# Nanobody design against a DUF7673 domain

The target was a DUF7673 domain-containing protein from Pseudomonadota.

Target sequence: MNESTRTDQVASLEKLLRIATQSDTGQARVIATVLASCYNGYRFKVDLTDLRLLDTDLLEHVINVLRLDHSPVQEVHRYFKNGGQIWEQMIKDWGLEKPRRARD

Starting nanobody, numbered sequentially along the chain: QVQLVESGGALVQPGGSLRLSCAASGFTFDVLLLRWYRQAPGKEREWVAGMWASDGVTSYEDSVKGRFTISRDDARNTVYLQMNSLKPEDTAVYYCNVLGGDNYWGQGTQVTVSS

Predicted starting complex, target first:
């Protein structure tokens, strides 16, 4: 896998993160759930049928992020300075931290 | 402690312009996101404009694109929202938001657009 392919995938990750933190559309909410799940799969799940709401261009960026994170060299948030803080604020902005259905 | 103080809100006629200011004190080097929100009566607070601190790239809600401009003056630790071609639907309390070290909100400044 060449460096250009990874660069394109990271560019897709950045584009999606900007949309998820600086927009309040229905598509931005779907993107936020995808990014949250990549960040912490225990806390966040994605309803795959929600991907049907995305414009084709945005869906392609989501697919690129999934390719990037399939064989990760690092966690998604580590591509950004203070990425953990950005992700946690995105999660709060969208109210994604719902009460868990758990016996603990 | 970081504090944010908005100013510049006023009563203005449709088509007019205002510049909002958000003065920060106690500012850290780790500012990450600069954003403006607004809340109209009876509505939830909504995002208006944002800027990534690292490279200054801006983005805007569709209804304000081409009319509003977010900017910053690092020397004054101040974030601005230039609002042109104002419409009655822009009437709201405008809030400054800064993510850096923690997530900080100002107290809000009232903008009223009325003929």
């Amino acid at each position: 896998m060449n460096e250009s392919t990874r660069t394109d995938q990271v560019a897709s990750l950045e584009k999606l993160l900007r949309i998820a933190t600086q927009s309040d559309t229905g598509q931005a909410r779907v993107i936020a759930t995808v990014l949250a799940s990549c960040y912490n799969g225990y806390r966040f799940k994605v309803d795959l049928t929600d991907l049907r709401l995305l414009d084709t261009d945005l869906l392609e960026h989501v697919i690129n992020v999934l390719r990037l994170d399939h064989s990760p060299v690092q966690e998604v948030h580590r591509y950004f300075k203070n990425g953990g803080q950005i992700w946690e604020q995105m999660i709060k902005d969208w109210g994604l931290e719902k009460p868990r259905r758990a016996r603990d | 402690q970081v504090q944010l103080v908005e100013s510049g809100g006023a009563l203005v006629q449709p088509g007019g312009s205002l510049r909002l200011s958000c003065a920060a004190s106690g500012f850290t080097f780790d500012v990450l996101l600069l954003r403006w929100y607004r809340q109209a009566p009876g509505k939830e607070r909504e995002w208006v404009a944002g800027m990534w601190a690292s490279d200054g790239v801006t983005s805007y809600e569709d209804s304000v694109k081409g009319r509003f401009t977010i900017s910053r003056d690092d020397a004054r630790n101040t974030v601005y929202l230039q609002m042109n071609s104002l419409k009655p639907e822009d009437t709201a309390v405008y809030y400054c938001n800064v993510l850096g070290g923690d997530n900080y909100w100002g107290q809000g400044t009232q903008v009223t657009v009325s003929s």

All structures and binding effects described here were computed, and none was measured.

## The CDR1 and CDR2 face

The first step combined D30->Q in the binder's CDR1 with G50->N in CDR2. D30 only grazed target K81 and N82, and G50 grazed target Q22. As a result of these changes, a great deal of predicted affinity was lost, and the starting design remained the baseline. The variant could not be placed reliably on the target. Losing a negative charge near a lysine may have mattered, as may adding a side chain where glycine had none.

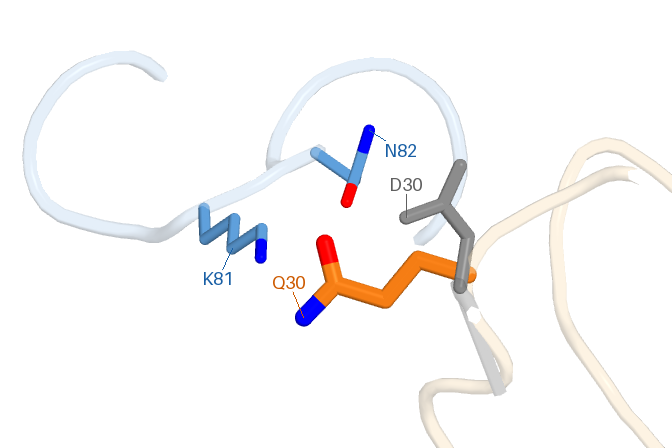
D30->Q overlaid on the earlier design's pose near target K81 and N82, with the old side chain gray, the new one orange and target residues blue. Only one of the repeated predictions is pictured each time, with dashes for its possible hydrogen bonds; the text counts only contacts that most of the models share.

Next came L32->W and G50->Y. Binder L32 rested against target N82 and Q85, while G50 had its faint contact with Q22. When it came to this pair, predicted binding got far worse, with no dependable pose. Both changes added large rings, so crowding at either site was a plausible cause.

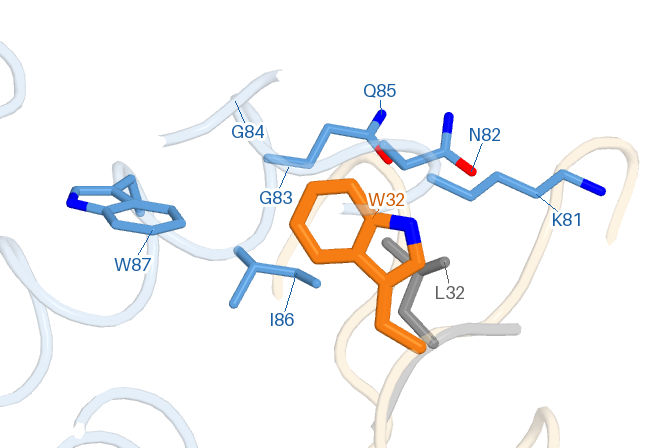
L32->W overlaid on the earlier pose, with target residues K81 through W87.

The third step paired D30->N, at the edge near target K81 and N82, with R35->E. R35, in CDR1, hydrogen-bonded to the backbone of target T21 and formed a salt bridge with target D93. Relative to the baseline, the pair was likely very detrimental to binding. No trustworthy complex emerged. Glutamate could not donate that hydrogen bond and would repel D93, making it the natural suspect, although D30 lost its charge too.

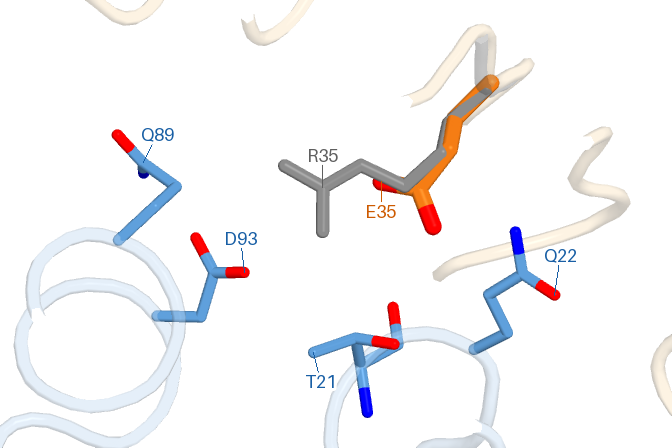
R35->E overlaid on the earlier pose near target T21, Q22, Q89 and D93.

W52->F and N103->R followed. W52, in CDR2, lay against target L17, R18 and I86, and N103, in CDR3, touched and hydrogen-bonded to target Q89. When these were introduced into the baseline, predicted binding declined sharply and the pose became uncertain. Phenylalanine may have covered too little of the tryptophan's patch, or arginine may have been too long for the spot beside Q89.

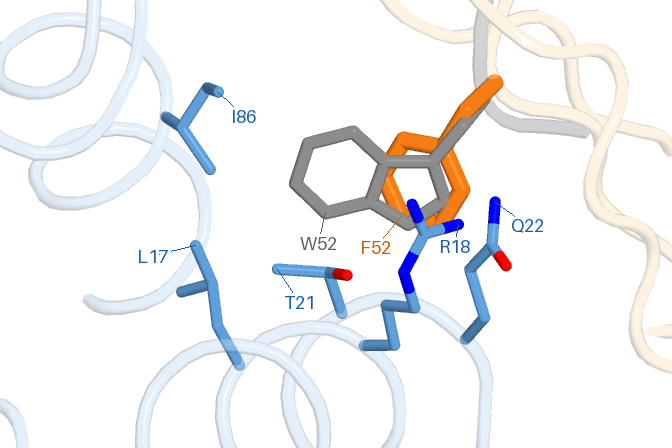
W52->F overlaid on the earlier pose among target L17, R18, T21, Q22 and I86.

The fifth step made L34->M in CDR1 and V57->S in CDR2, whose original side chains only brushed target Q22 and R18, respectively. Honestly, the mutant looked like a big step backward in the prediction. It had no reliable pose, which such slight contacts did not explain. One of these residues may have been supporting the nanobody's own structure.

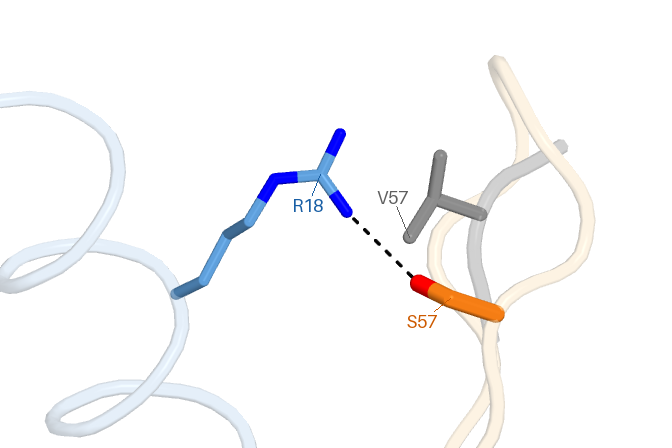
V57->S shown with target R18.

Then came L34->F and W52->F, replacing the leucine that skimmed target Q22 and the tryptophan against target L17, R18 and I86. With both in the binder, it was likely a far poorer binder than the baseline, and its placement was unresolved. W52->F had now appeared in two large losses, but its partner here sat at a position also changed in the previous step, so either could have been responsible.

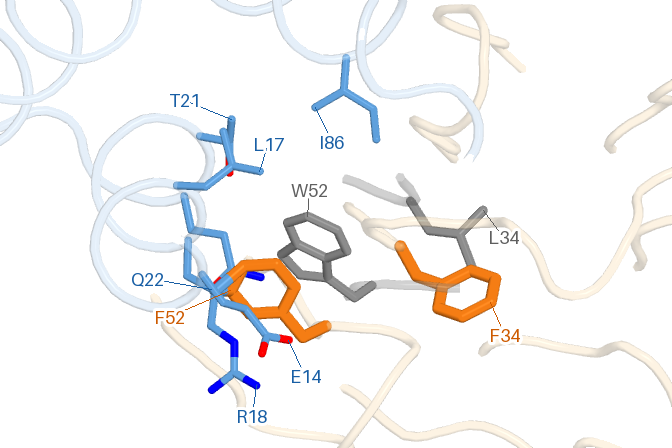
W52->F and L34->F shown with target E14, L17, R18, T21, Q22 and I86.

## CDR1 and CDR3 around target T21 and Q85

The seventh step combined L32->I with G101->S in CDR3. L32 contacted target N82 and Q85, and G101 only just reached Q85. As a result of these changes, predicted affinity was gained, and the variant became the baseline.

I32 kept both contacts and added target I86. The backbone of S101 hydrogen-bonded to target Q85, as did that of the unchanged G100. Isoleucine's branching may have fitted the hydrophobic I86 better, while serine, being less flexible than glycine, may have steadied CDR3 beside the helix carrying Q85. Neither change was tested alone, so the credit belonged to the pair.

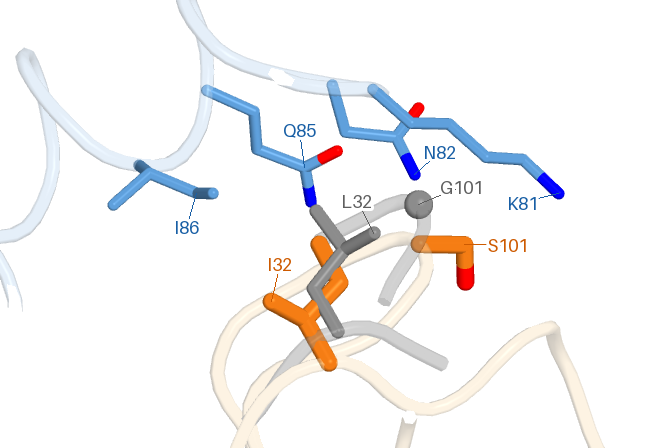
L32->I and G101->S shown with target K81, N82, Q85 and I86.

L33->I and N103->D were tried on this new baseline, in which binder L33 leaned on target T21 and Q22, and N103 on target Q89. When it came to these changes, predicted binding got much worse, leaving no credible pose. Branching next to the backbone may have suited position 33 poorly, or a new negative charge may have been unwelcome near Q89, which shared a helix with the target's acidic D93.

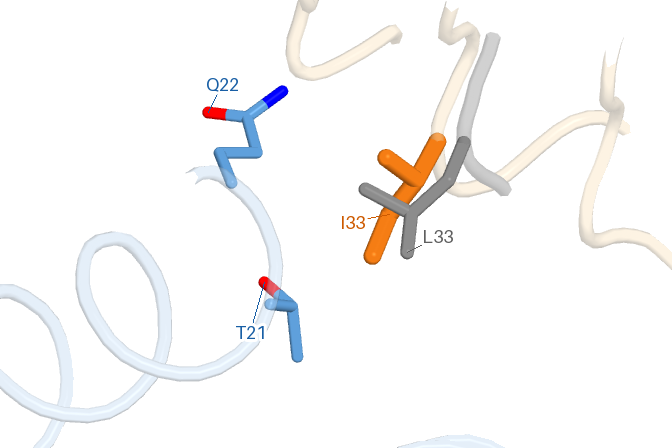
L33->I shown with target T21 and Q22.

The ninth step took the neighbors L33->N and L34->F together. L33 sat against target T21 and Q22, and L34 had marginal contact with Q22. The pair was likely strongly detrimental to binding relative to the baseline. No convincing complex was found. Asparagine offered T21 less nonpolar surface, and phenylalanine may again have been hard to accommodate at position 34.

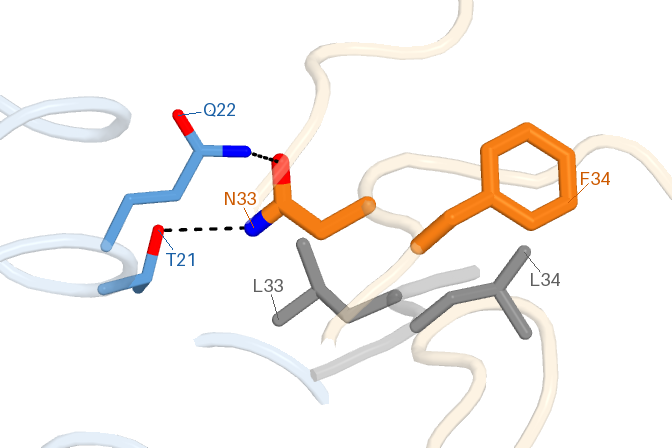
L33->N and L34->F shown with target T21 and Q22.

Next were M51->P in CDR2 and G100->P in CDR3. Both original residues made hydrogen bonds through their backbones, M51 to target Q22 and G100 to target Q85. When the prolines were introduced into the baseline, predicted binding declined steeply, and the binder had no well-defined position. Proline lacks a backbone NH and restricts the chain's shape, so it could have disrupted either bond.

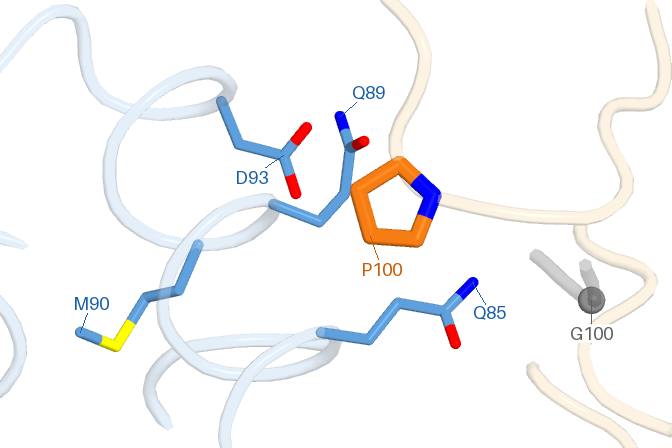
G100->P overlaid on the earlier pose near target Q85, Q89, M90 and D93.

The eleventh step made two conservative changes, I32->V and R35->K. I32 touched target N82, Q85 and I86, while R35 bonded to the target's T21 backbone and D93. Honestly, this mutant looked like a major setback in the modelling, with no dependable pose. Lysine kept the charge, but may have lacked the reach and the spread of hydrogen-bond donors to serve both partners. Valine's smaller size could also have contributed.

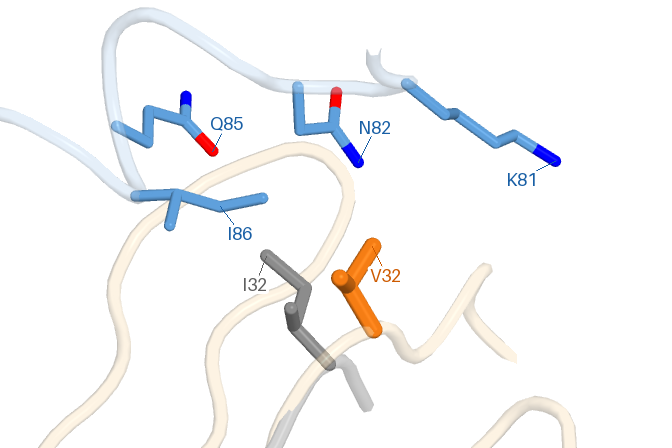
I32->V shown with target K81, N82, Q85 and I86.

L33->Y and G100->S came next. L33 lay against target T21 and Q22, and the G100 backbone bonded to target Q85. With these in the binder, it was likely a better binder than the baseline, and both changes were carried forward.

Y33 rested on target T21, and S100 preserved the backbone bond to Q85. Position 33 no longer made its contact with target Q22, but binder R35 and W52 both picked one up. The flat ring may have covered T21 in a way that isoleucine and asparagine could not. Serine may have firmed up CDR3 while retaining the NH that proline lacked. Their separate contributions remained unknown.

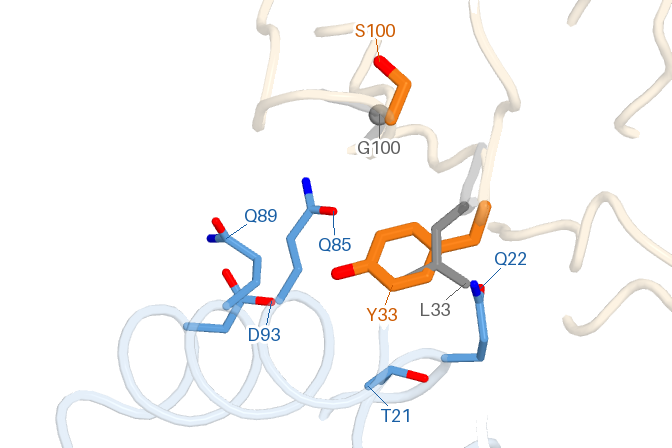
L33->Y and G100->S shown with target T21, Q22, Q85, Q89 and D93.

## The salt bridges and the patch around target I86

The thirteenth step combined D30->S and I32->V. In the current baseline, D30 formed a salt bridge with target K81, and I32 contacted target N82 and I86. As a result of these changes, predicted affinity was lost, and the baseline stood. S30 made no lasting contact with the target, whereas V32 kept both of isoleucine's partners. That pointed to the missing salt bridge, though looser packing by valine could not be excluded. It also suggested that R35->K had been the larger problem in step eleven.

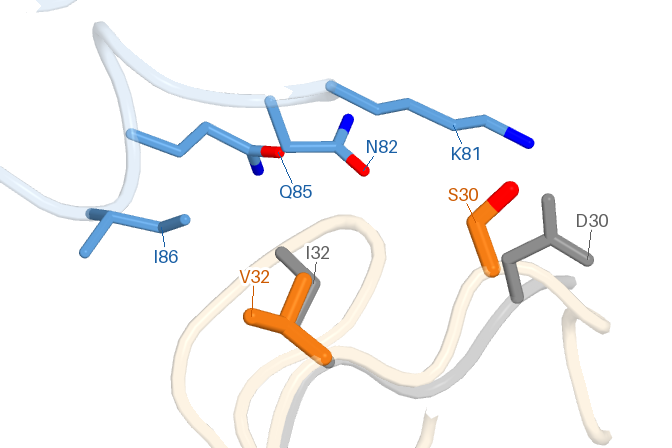
I32->V and D30->S shown with target K81, N82, Q85 and I86.

D30->E was then paired with R35->Q. D30 held its bridge to target K81, and R35 engaged the target's T21 backbone, Q22 and D93. When it came to this pair, predicted binding got far worse, and no reliable pose remained. Glutamate preserved the charge at position 30, while glutamine gave up the charge that complemented D93. R35->Q was therefore the likelier cause, consistent with the other replacements of that arginine.

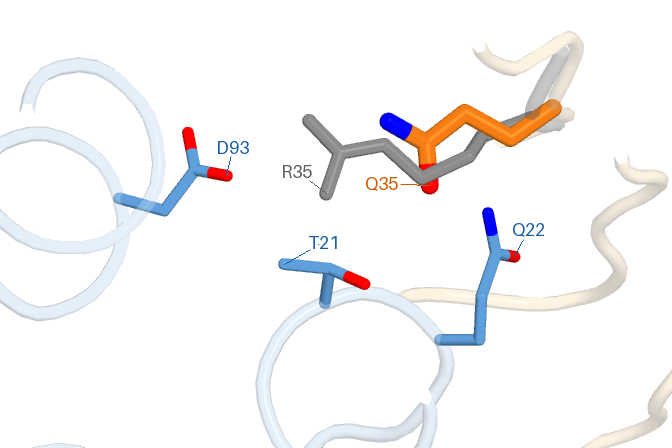
R35->Q overlaid on the earlier pose near target T21, Q22 and D93.

The fifteenth step made D55->Y and S59->Q, both in CDR2. D55 formed a salt bridge with target R18, and S59 hydrogen-bonded to the backbone of target Q22. Relative to the baseline, these were likely highly detrimental to binding, and the variant could not be docked with any certainty. Tyrosine removed the countercharge for R18, and glutamine may have been too long for serine's close approach to the target backbone.

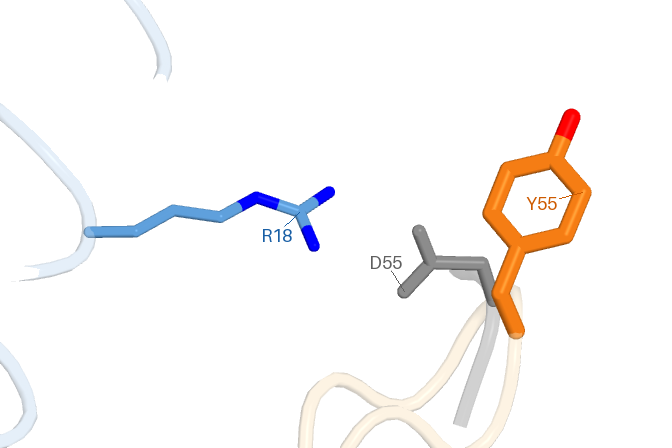
D55->Y overlaid on the earlier pose beside target R18.

I32->L and W52->F followed. I32 touched target N82 and I86, and W52 spanned target R18, Q22 and I86. When both were introduced into the baseline, predicted binding declined drastically, with no trustworthy pose. Leucine at position 32 had been compatible with a bound pose in the starting design, so suspicion fell mainly on W52->F. Both residues bordered I86, however, and their effects may have compounded.

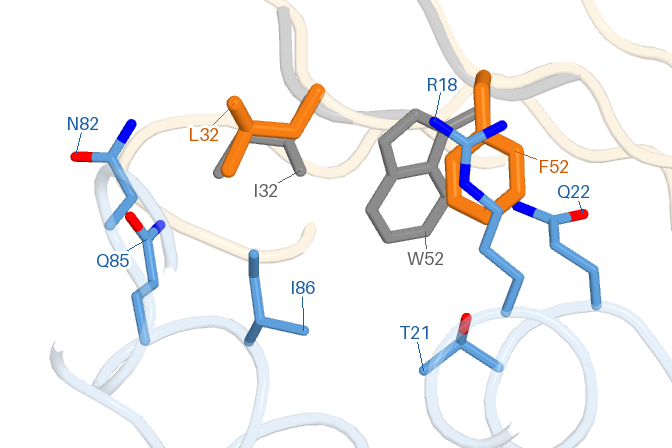
W52->F and I32->L overlaid on the earlier pose with target R18, T21, Q22, N82, Q85 and I86.

## The interface as a whole

The best design came from step twelve and carried L32->I, L33->Y, G100->S and G101->S. It was predicted to bind far better than the starting nanobody, with a confidently modelled interface.

Final sequence: QVQLVESGGALVQPGGSLRLSCAASGFTFDVIYLRWYRQAPGKEREWVAGMWASDGVTSYEDSVKGRFTISRDDARNTVYLQMNSLKPEDTAVYYCNVLSSDNYWGQGTQVTVSS

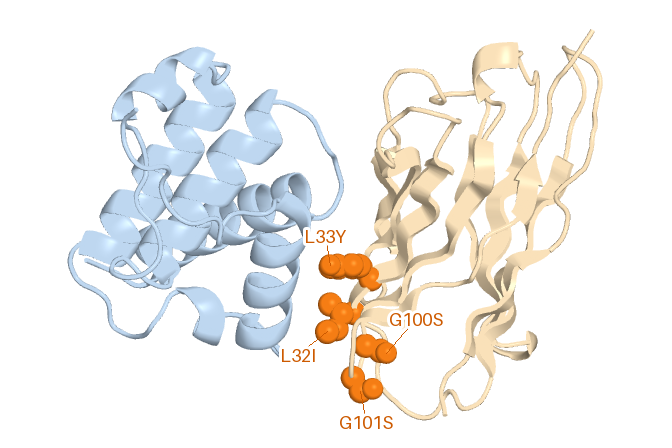
The whole final complex, with the target pale blue, the binder pale orange and the side chains that differ from the start as orange spheres.

For this target, the predictions favored three charge pairs: binder D30 with target K81, D55 with R18, and R35 with D93. Arginine at position 35 also reached the target's T21 backbone, and even the variant with lysine there fared badly. For packing, they favored a large aromatic, W52, across target R18, Q22 and I86, a compact branched I32 against N82 and I86, and the ring of Y33 on T21.

Small polar residues suited the backbone contacts, with binder S59 bonding to the main chain of target Q22, and S100, next to S101, using its own main chain to hold target Q85. Binder L99 and N103 covered target Q89, and framework W47 lay along the target's Q22 to D24 loop, though L99 and W47 were never varied.

The predictions argued against removing those charges, shrinking W52, putting proline at positions 51 or 100, enlarging G50, or replacing L34 or N103. Since every step made two changes, these warnings were inferences, strongest at R35 and W52, where large predicted losses recurred with different partners.